# Side-chain swaps in a minibinder for a putative pre-16S rRNA nuclease

The binder covered a surface made of helices, a short strand and neighbouring loops, where nonpolar patches lay among charged side chains. This surface belonged to a putative pre-16S rRNA nuclease from a Chloroflexota bacterium, possibly one domain of the full protein. All structures and binding changes here were computed, and none were measured in the lab.

Target sequence: MVGQRVRDRRKRPGRCLGVDFGLARVGLAVSDPERVIASPVKAAATEGALVHIKSLVAERGVTEIVVGVPLHMDGSMSPMGEDALAFVGQLRAVVDIPVFTTDERLSTVEAERALNEVDSPSQRRHRVKGRVDSAAAAIILQTYLDGG

Starting binder, 73 residues: EDARRRIRRLIRMIEAVIEAIGGGPRFKIRLVKMKEQHEEIEDEDDIEDFLIYLAILLRRLKRRFRRRRRRRR

Predicted complex (target, then binder):
């Protein structure tokens, strides 16, 4: 077995951190130490996110980061994708662990559809429109850990 | 509290789908960790994020299950 491929993601030591980049907020998720499940954690304002992520890396024993980089439907780089890649570059400059990218994403439409399938009519009527930042980060991370 | 009850219901639904498709040991370990994690989350906003995450996982798992039933036909 060649142990050089990313398919051994679940066997690498330490937690993995997932990031959903946004212009105002950054969604965050952290895996368990065995890299079995992603869990969302509190999102951060994009200003100050590098310091916050560096703190999380140290505090949680994170050894790998994956960042979602959105692309247009045709695969071309969007302005948001360019901003996300700039953030990845900045992040690589302040952490000593690998930072990978992925094009996995979650839309608010998908999140709302998922909730509608499990909520009662009363729960739908009382649902507060929330941010999906850290849920999106958890999906990005979970897909990455599953060998994506 | 209401969010926690909804999470427990979602985990039971996910468990039922995994059982129906014959999920392997990795899915069983994931179920155990899901149950442990929601009990450890104290922040209301983090609980809501976890709820959304689980709803999406259930939806994606159900799509996988539907594809398997179509193949049997």
């Amino acid at each position: 077995m060649v142990g050089q491929r990313v398919r051994d993601r679940r066997k690498r030591p330490g937690r993995c951190l997932g990031v959903d980049f946004g212009l105002a907020r950054v969604g965050l998720a952290v895996s368990d130490p065995e890299r079995v499940i992603a869990s969302p954690v509190k999102a951060a304002a994009t200003e100050g996110a590098l310091v916050h992520i560096k703190s999380l890396v140290a505090e949680r024993g994170v050894t790998e980061i994956v960042v979602g980089v959105p692309l247009h439907m045709d695969g071309s780089m969007s302005p948001m994708g360019e901003d996300a890649l700039a953030f990845v570059g900045q992040l690589r400059a302040v952490v000593d662990i690998p930072v990978f990218t992925t094009d996995e994403r979650l839309s608010t439409v998908e999140a709302e559809r998922a909730l509608n399938e499990v909520d009662s009519p009363s729960q739908r009527r009382h649902r507060v429109k929330g941010r999906v930042d850290s849920a999106a980060a958890a999906i990005i991370l979970q897909t990455y850990l599953d060998g994506g | 509290e209401d969010a926690r009850r909804r999470i427990r219901r979602l985990i039971r639904m996910i468990e039922a789908v995994i059982e129906a498709i014959g999920g392997g040991p990795r899915f069983k370990i994931r179920l155990v960790k899901m149950k442990e994690q929601h009990e450890e989350i104290e922040d209301e906003d983090d609980i809501e994020d976890f709820l959304i995450y689980l709803a999406i996982l259930l939806r994606r798992l159900k799509r996988r299950f539907r594809r398997r039933r179509r193949r049997r036909r």

Each step altered the parent sequence, meaning the best binder so far, and was compared with it.

## Ile56 to Thr

In the presence of Ile56 to Thr, predicted binding was greatly diminished. From the binder's third helix, Ile56 had nestled against target Leu106, Ala111, Ala114 and Ile139. The variant could not be placed reliably, perhaps because this nonpolar patch offered little to a hydroxyl group.

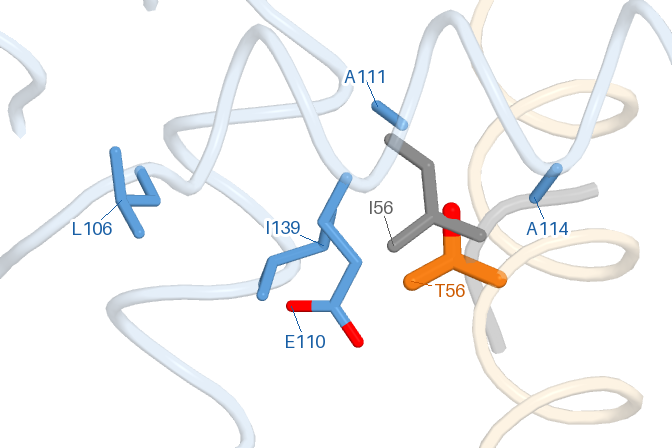
Ile56 to Thr near target Leu106, Ala111, Ala114 and Ile139, with the old side chain gray, the new one orange and target residues blue. In every panel, a dashed line is a polar contact in that particular model; the text follows the consensus of the predictions, so the two can differ.

## Arg6 to Trp

Compared with the parent sequence, Arg6 to Trp produced roughly equivalent predicted binding. In the binder's first helix, Arg6 had formed a salt bridge with target Asp119 and touched Gln123. Trp instead lay along target Val118 through Pro121, where its broad ring may have made up for the lost charge pair. The swap was not kept.

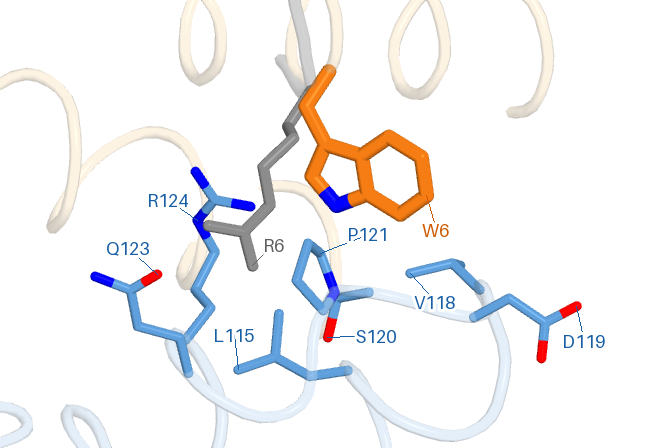
Arg6 to Trp near target Val118, Asp119, Ser120, Pro121 and Gln123.

## Arg60 to Tyr

The modelled interaction of the Arg60 to Tyr variant lost much of its strength. Arg60, on the binder's third helix, had paired with target Glu104 and Glu110. Neutral Tyr could not replace those salt bridges, which may explain why no dependable binding arrangement emerged.

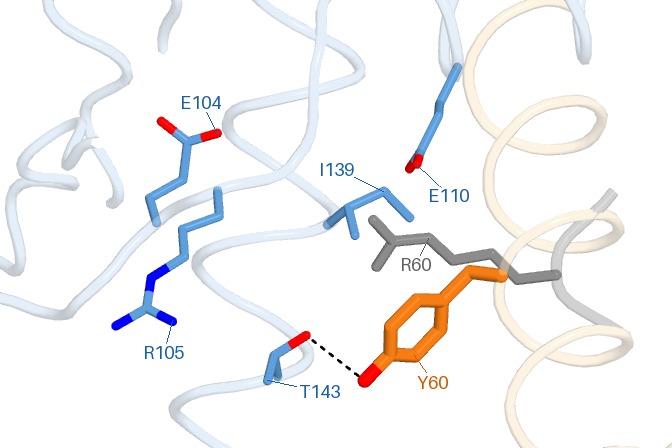
Arg60 to Tyr near target Glu104 and Glu110.

## Arg6 to Tyr and Arg30 to Glu

When the binder took on Arg6 to Tyr and Arg30 to Glu, the result was a large predicted loss of binding, with no clear placement. Arg30, in the second helix, had rested on target Val36 and Ile37 and paired with Asp146. Glu might repel that aspartate, but Arg6's salt bridge was removed too, so neither swap could be singled out.

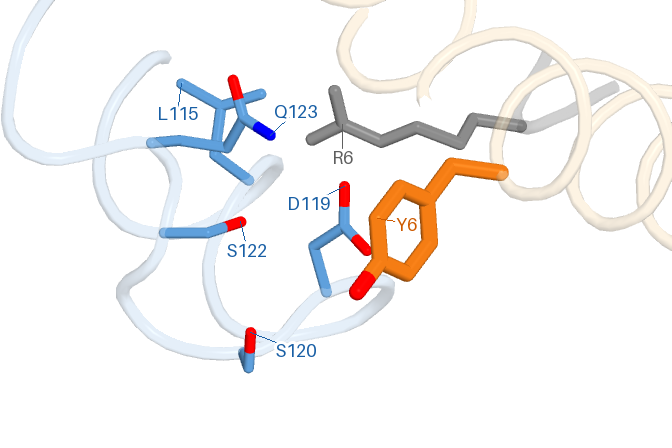
Arg6 to Tyr near target Leu115, Asp119 and Gln123.

## Arg6 to Asn

With Arg6 to Asn, binding appeared diminished in the prediction. The short amide only grazed target Val118 and Asp119, apparently supplying neither Arg's charge nor Trp's surface. Farther away, binder Arg60 lost its salt bridge to target Glu104.

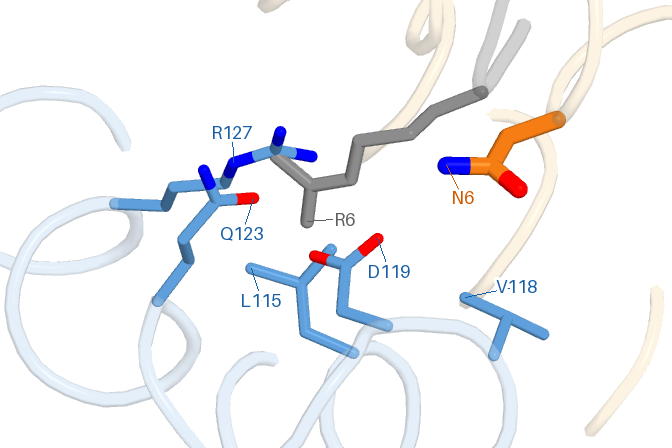
Arg6 to Asn near target Val118, Asp119 and Gln123.

## Arg60 to Phe

Arg60 to Phe produced far looser predicted binding than the parent sequence, and the binder's position became uncertain. Like Tyr, Phe offered an uncharged ring to the target's two glutamates, suggesting that bulk was no substitute for charge.

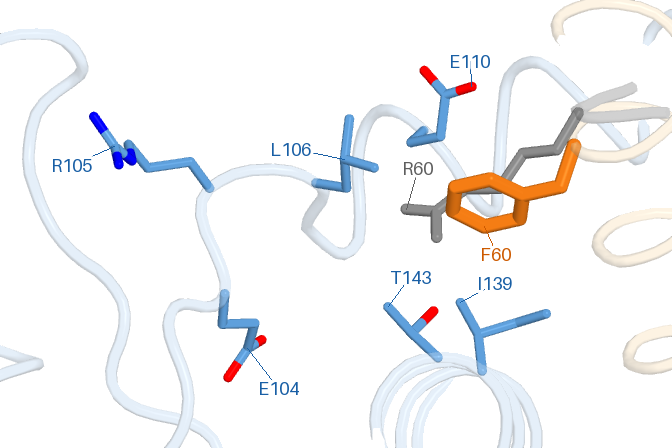
Arg60 to Phe near target Glu104, Glu110 and Ile139.

## Gln37 to Arg and Phe50 to Leu

The variant carrying Gln37 to Arg and Phe50 to Leu lost considerable strength in the prediction. Gln37, in the binder's second helix, had hydrogen-bonded to target Ser39, while Phe50, in the third, had leaned on Pro40. Either a longer, charged side chain or the loss of the ring could have spoiled the fit along this strand, and no reliable structure emerged to tell them apart.

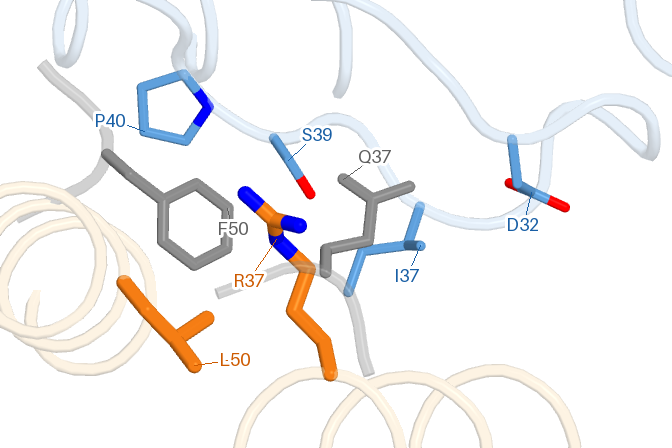
Gln37 to Arg and Phe50 to Leu near target Ile37, Ser39 and Pro40.

## Arg59 to Ala

Giving the binder Arg59 to Ala brought essentially no change in predicted binding. Arg59, on the third helix, had touched target Ala114 and formed a salt bridge with Glu117, but also sat beside the like-charged Arg113. Ala made no lasting contact, so attraction and repulsion may have been lost together. The parent sequence was retained.

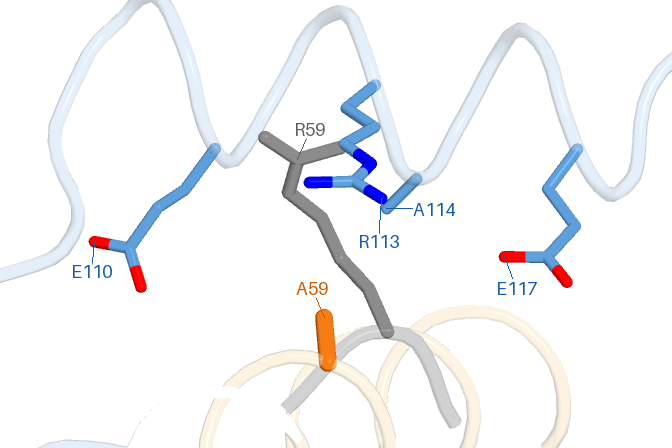
Arg59 to Ala near target Arg113, Ala114 and Glu117.

## Asp46 to Tyr and Arg59 to Trp

In the presence of Asp46 to Tyr and Arg59 to Trp, modelled binding was reduced. Early in the binder's third helix, Tyr46 touched target Val41 but gave up Asp's hydrogen bond to the Lys42 backbone. Trp59 spread over target Glu110, Arg113, Ala114 and Glu117, hydrogen-bonding to the last. However, binder Asp49, Phe50 and Ala55 each lost a contact, hinting that one or both rings had shifted the helix.

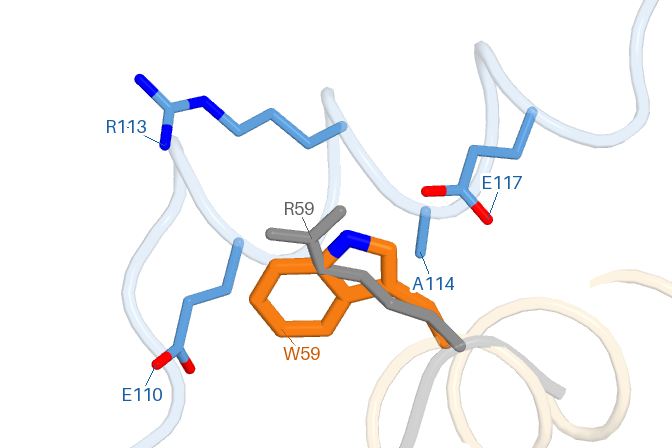
Arg59 to Trp near target Glu110, Arg113, Ala114 and Glu117.

## Arg6 to His

Set against the parent sequence, Arg6 to His gave looser predicted binding and no trustworthy placement. Smaller than Trp and mostly uncharged, His probably matched neither that ring's coverage nor Arg's pairing with target Asp119.

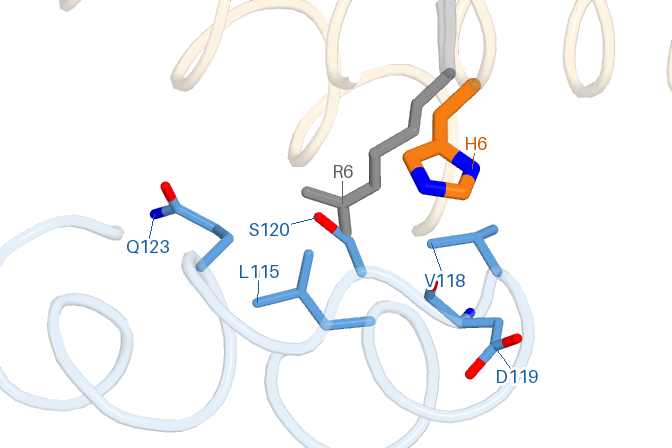
Arg6 to His near target Val118, Asp119 and Gln123.

## Lys33 to Thr

The computed interaction of the Lys33 to Thr variant weakened, and its geometry was left unresolved. From the binder's second helix, Lys33 had lain against target Val36 and Ile37 while forming salt bridges with Asp32 and Glu34. Short, neutral Thr presumably could not do both jobs.

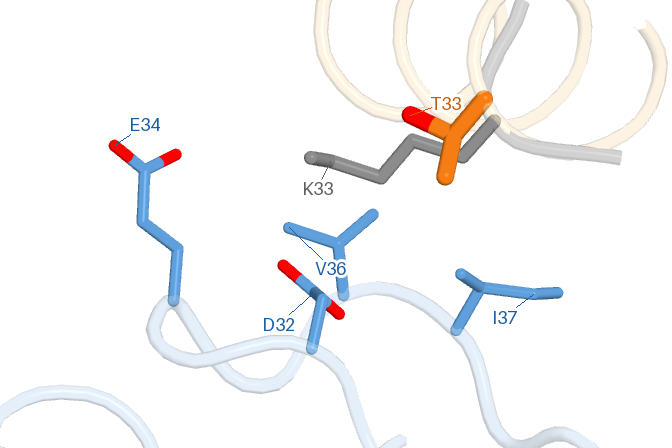
Lys33 to Thr near target Asp32, Glu34, Val36 and Ile37.

## Arg60 to Asn

Once the binder took on Arg60 to Asn, a large loss of binding was predicted, again without a dependable structure. A small polar side chain thus fared as poorly as the rings, pointing to a need for length and positive charge beside the target's glutamates.

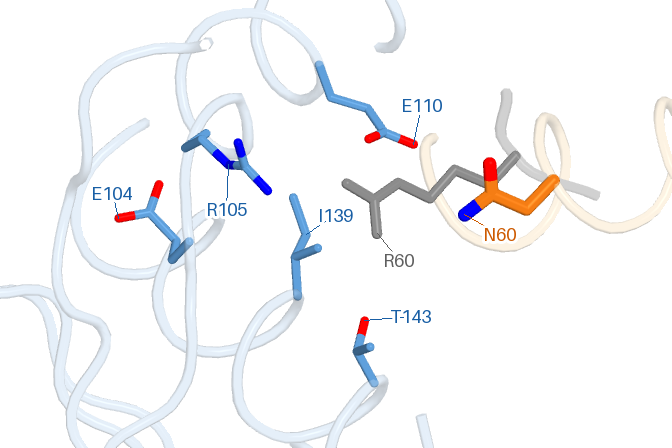
Arg60 to Asn near target Glu104, Glu110 and Thr143.

## Asp49 to Gln

With Asp49 to Gln, predicted binding was enhanced. Asp49, on the binder's third helix, had touched target Pro40 and Ser134. Gln kept both contacts, reached Val132, and hydrogen-bonded to the backbone of Arg131, Ser134 and Ala135. Its longer side chain ends in an amide that can both donate and accept hydrogen bonds, which probably suited this exposed backbone. The variant became the parent sequence.

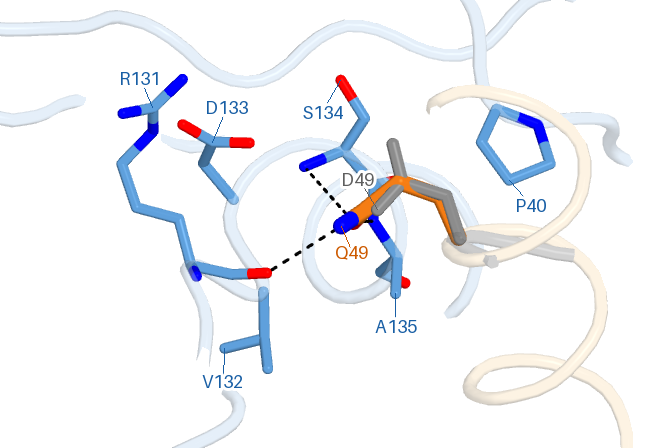
Asp49 to Gln near target Pro40, Arg131, Val132, Ser134 and Ala135.

## Glu48 to Lys

Relative to the new parent sequence, Glu48 to Lys produced about the same predicted binding. Neither side chain at this third-helix position held a consistent contact with the target, likely explaining why charge reversal mattered little. Glu48 stayed.

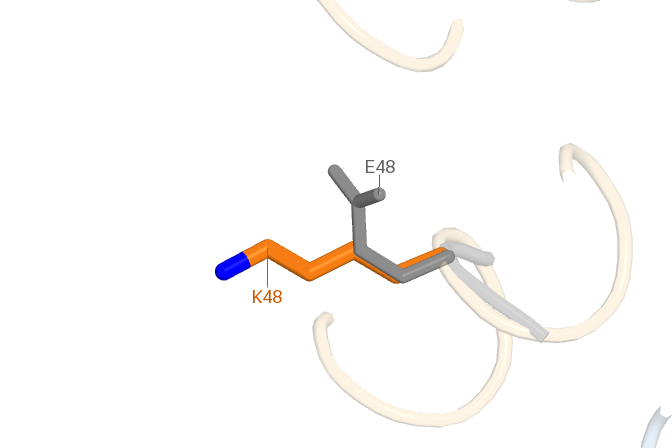
Glu48 to Lys, with no target residue close enough to be drawn.

## Ile56 to Val and Leu57 to Met

The modelled interaction of the variant with Ile56 to Val and Leu57 to Met gained strength. Val56 lost contact with target Ala111 but stayed against Leu106, Ala114 and Ile139. Binder residue 57 moved its contact from target Ile139 to Gln142. Val resembles Thr in shape, supporting the idea that polarity had been the earlier problem at position 56. Neither swap could be credited alone, and both were carried forward.

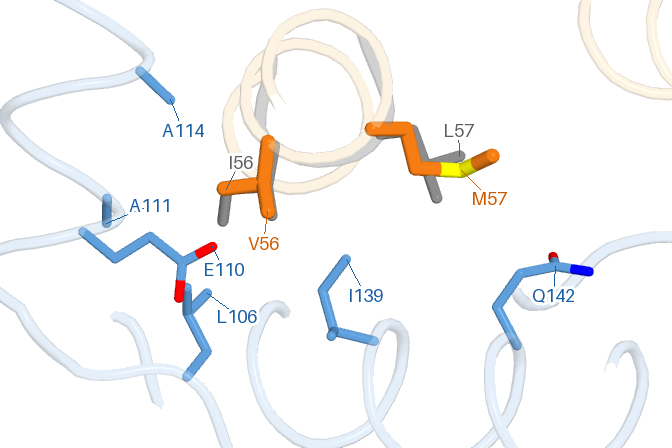
Ile56 to Val and Leu57 to Met near target Leu106, Ala114, Ile139 and Gln142.

## Asp46 to Ile

Adding Asp46 to Ile led to a predicted improvement in binding. In this parent sequence, Asp46 had touched target Val41 and hydrogen-bonded to the Lys42 backbone. Ile gave up that bond but fitted against Pro40, Val41 and Lys42, so wider nonpolar contact apparently outweighed the loss. The swap was kept.

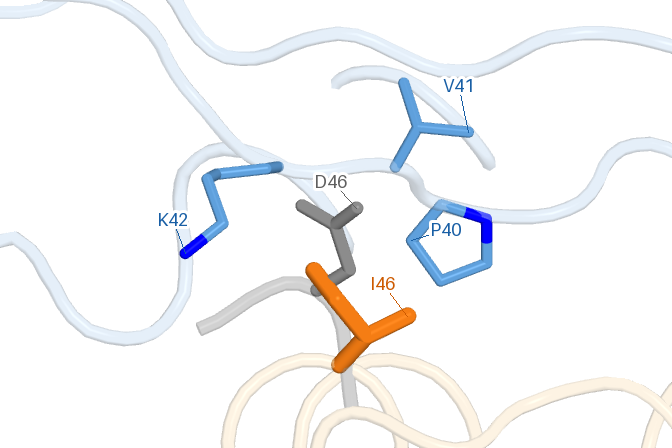
Asp46 to Ile near target Pro40, Val41 and Lys42.

## The resulting binder

The best design combined Asp46 to Ile, Asp49 to Gln, Ile56 to Val and Leu57 to Met, all in the third helix. Its interface was modelled with confidence, and its predicted binding was far better than that of the starting binder.

Final sequence: EDARRRIRRLIRMIEAVIEAIGGGPRFKIRLVKMKEQHEEIEDEDIIEQFLIYLAVMLRRLKRRFRRRRRRRR

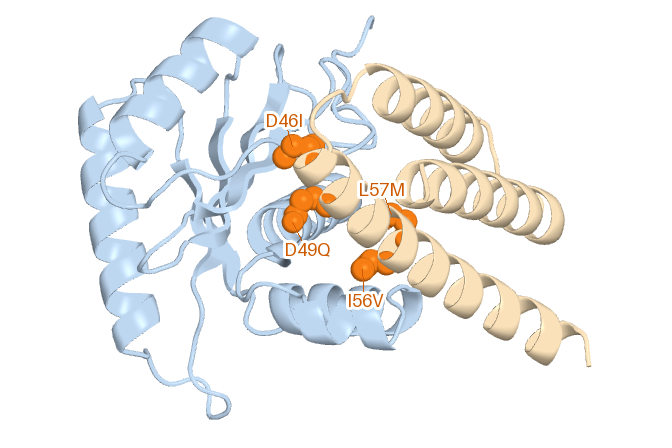
The final complex, with the target pale blue, the binder pale orange and side chains that differ from the start as orange spheres.

## What the target wanted from a binder

The predictions favored a third helix with a nonpolar core and specific polar partners around it. This meant Ile46 against target Pro40 through Lys42, Gln49 bonding to the backbone around Ser134, and a nonpolar residue 56, as Ile or as Val alongside Met57, against Ala114 and Ile139. Binder Ile52 and Tyr53 also lined the interface but were never varied.

Long, positive side chains were favored at binder position 60, near target Glu110, and at 33, near Asp32 and Glu34. Position 6 accepted Arg or Trp, while 48 tolerated Lys and 59 tolerated Ala.

The predictions argued against Thr at 33 or 56, Asn or His at 6, and Tyr, Phe or Asn at 60. The pairs Tyr6 with Glu30, Arg37 with Leu50, and Tyr46 with Trp59 were also disfavored, though only as combinations.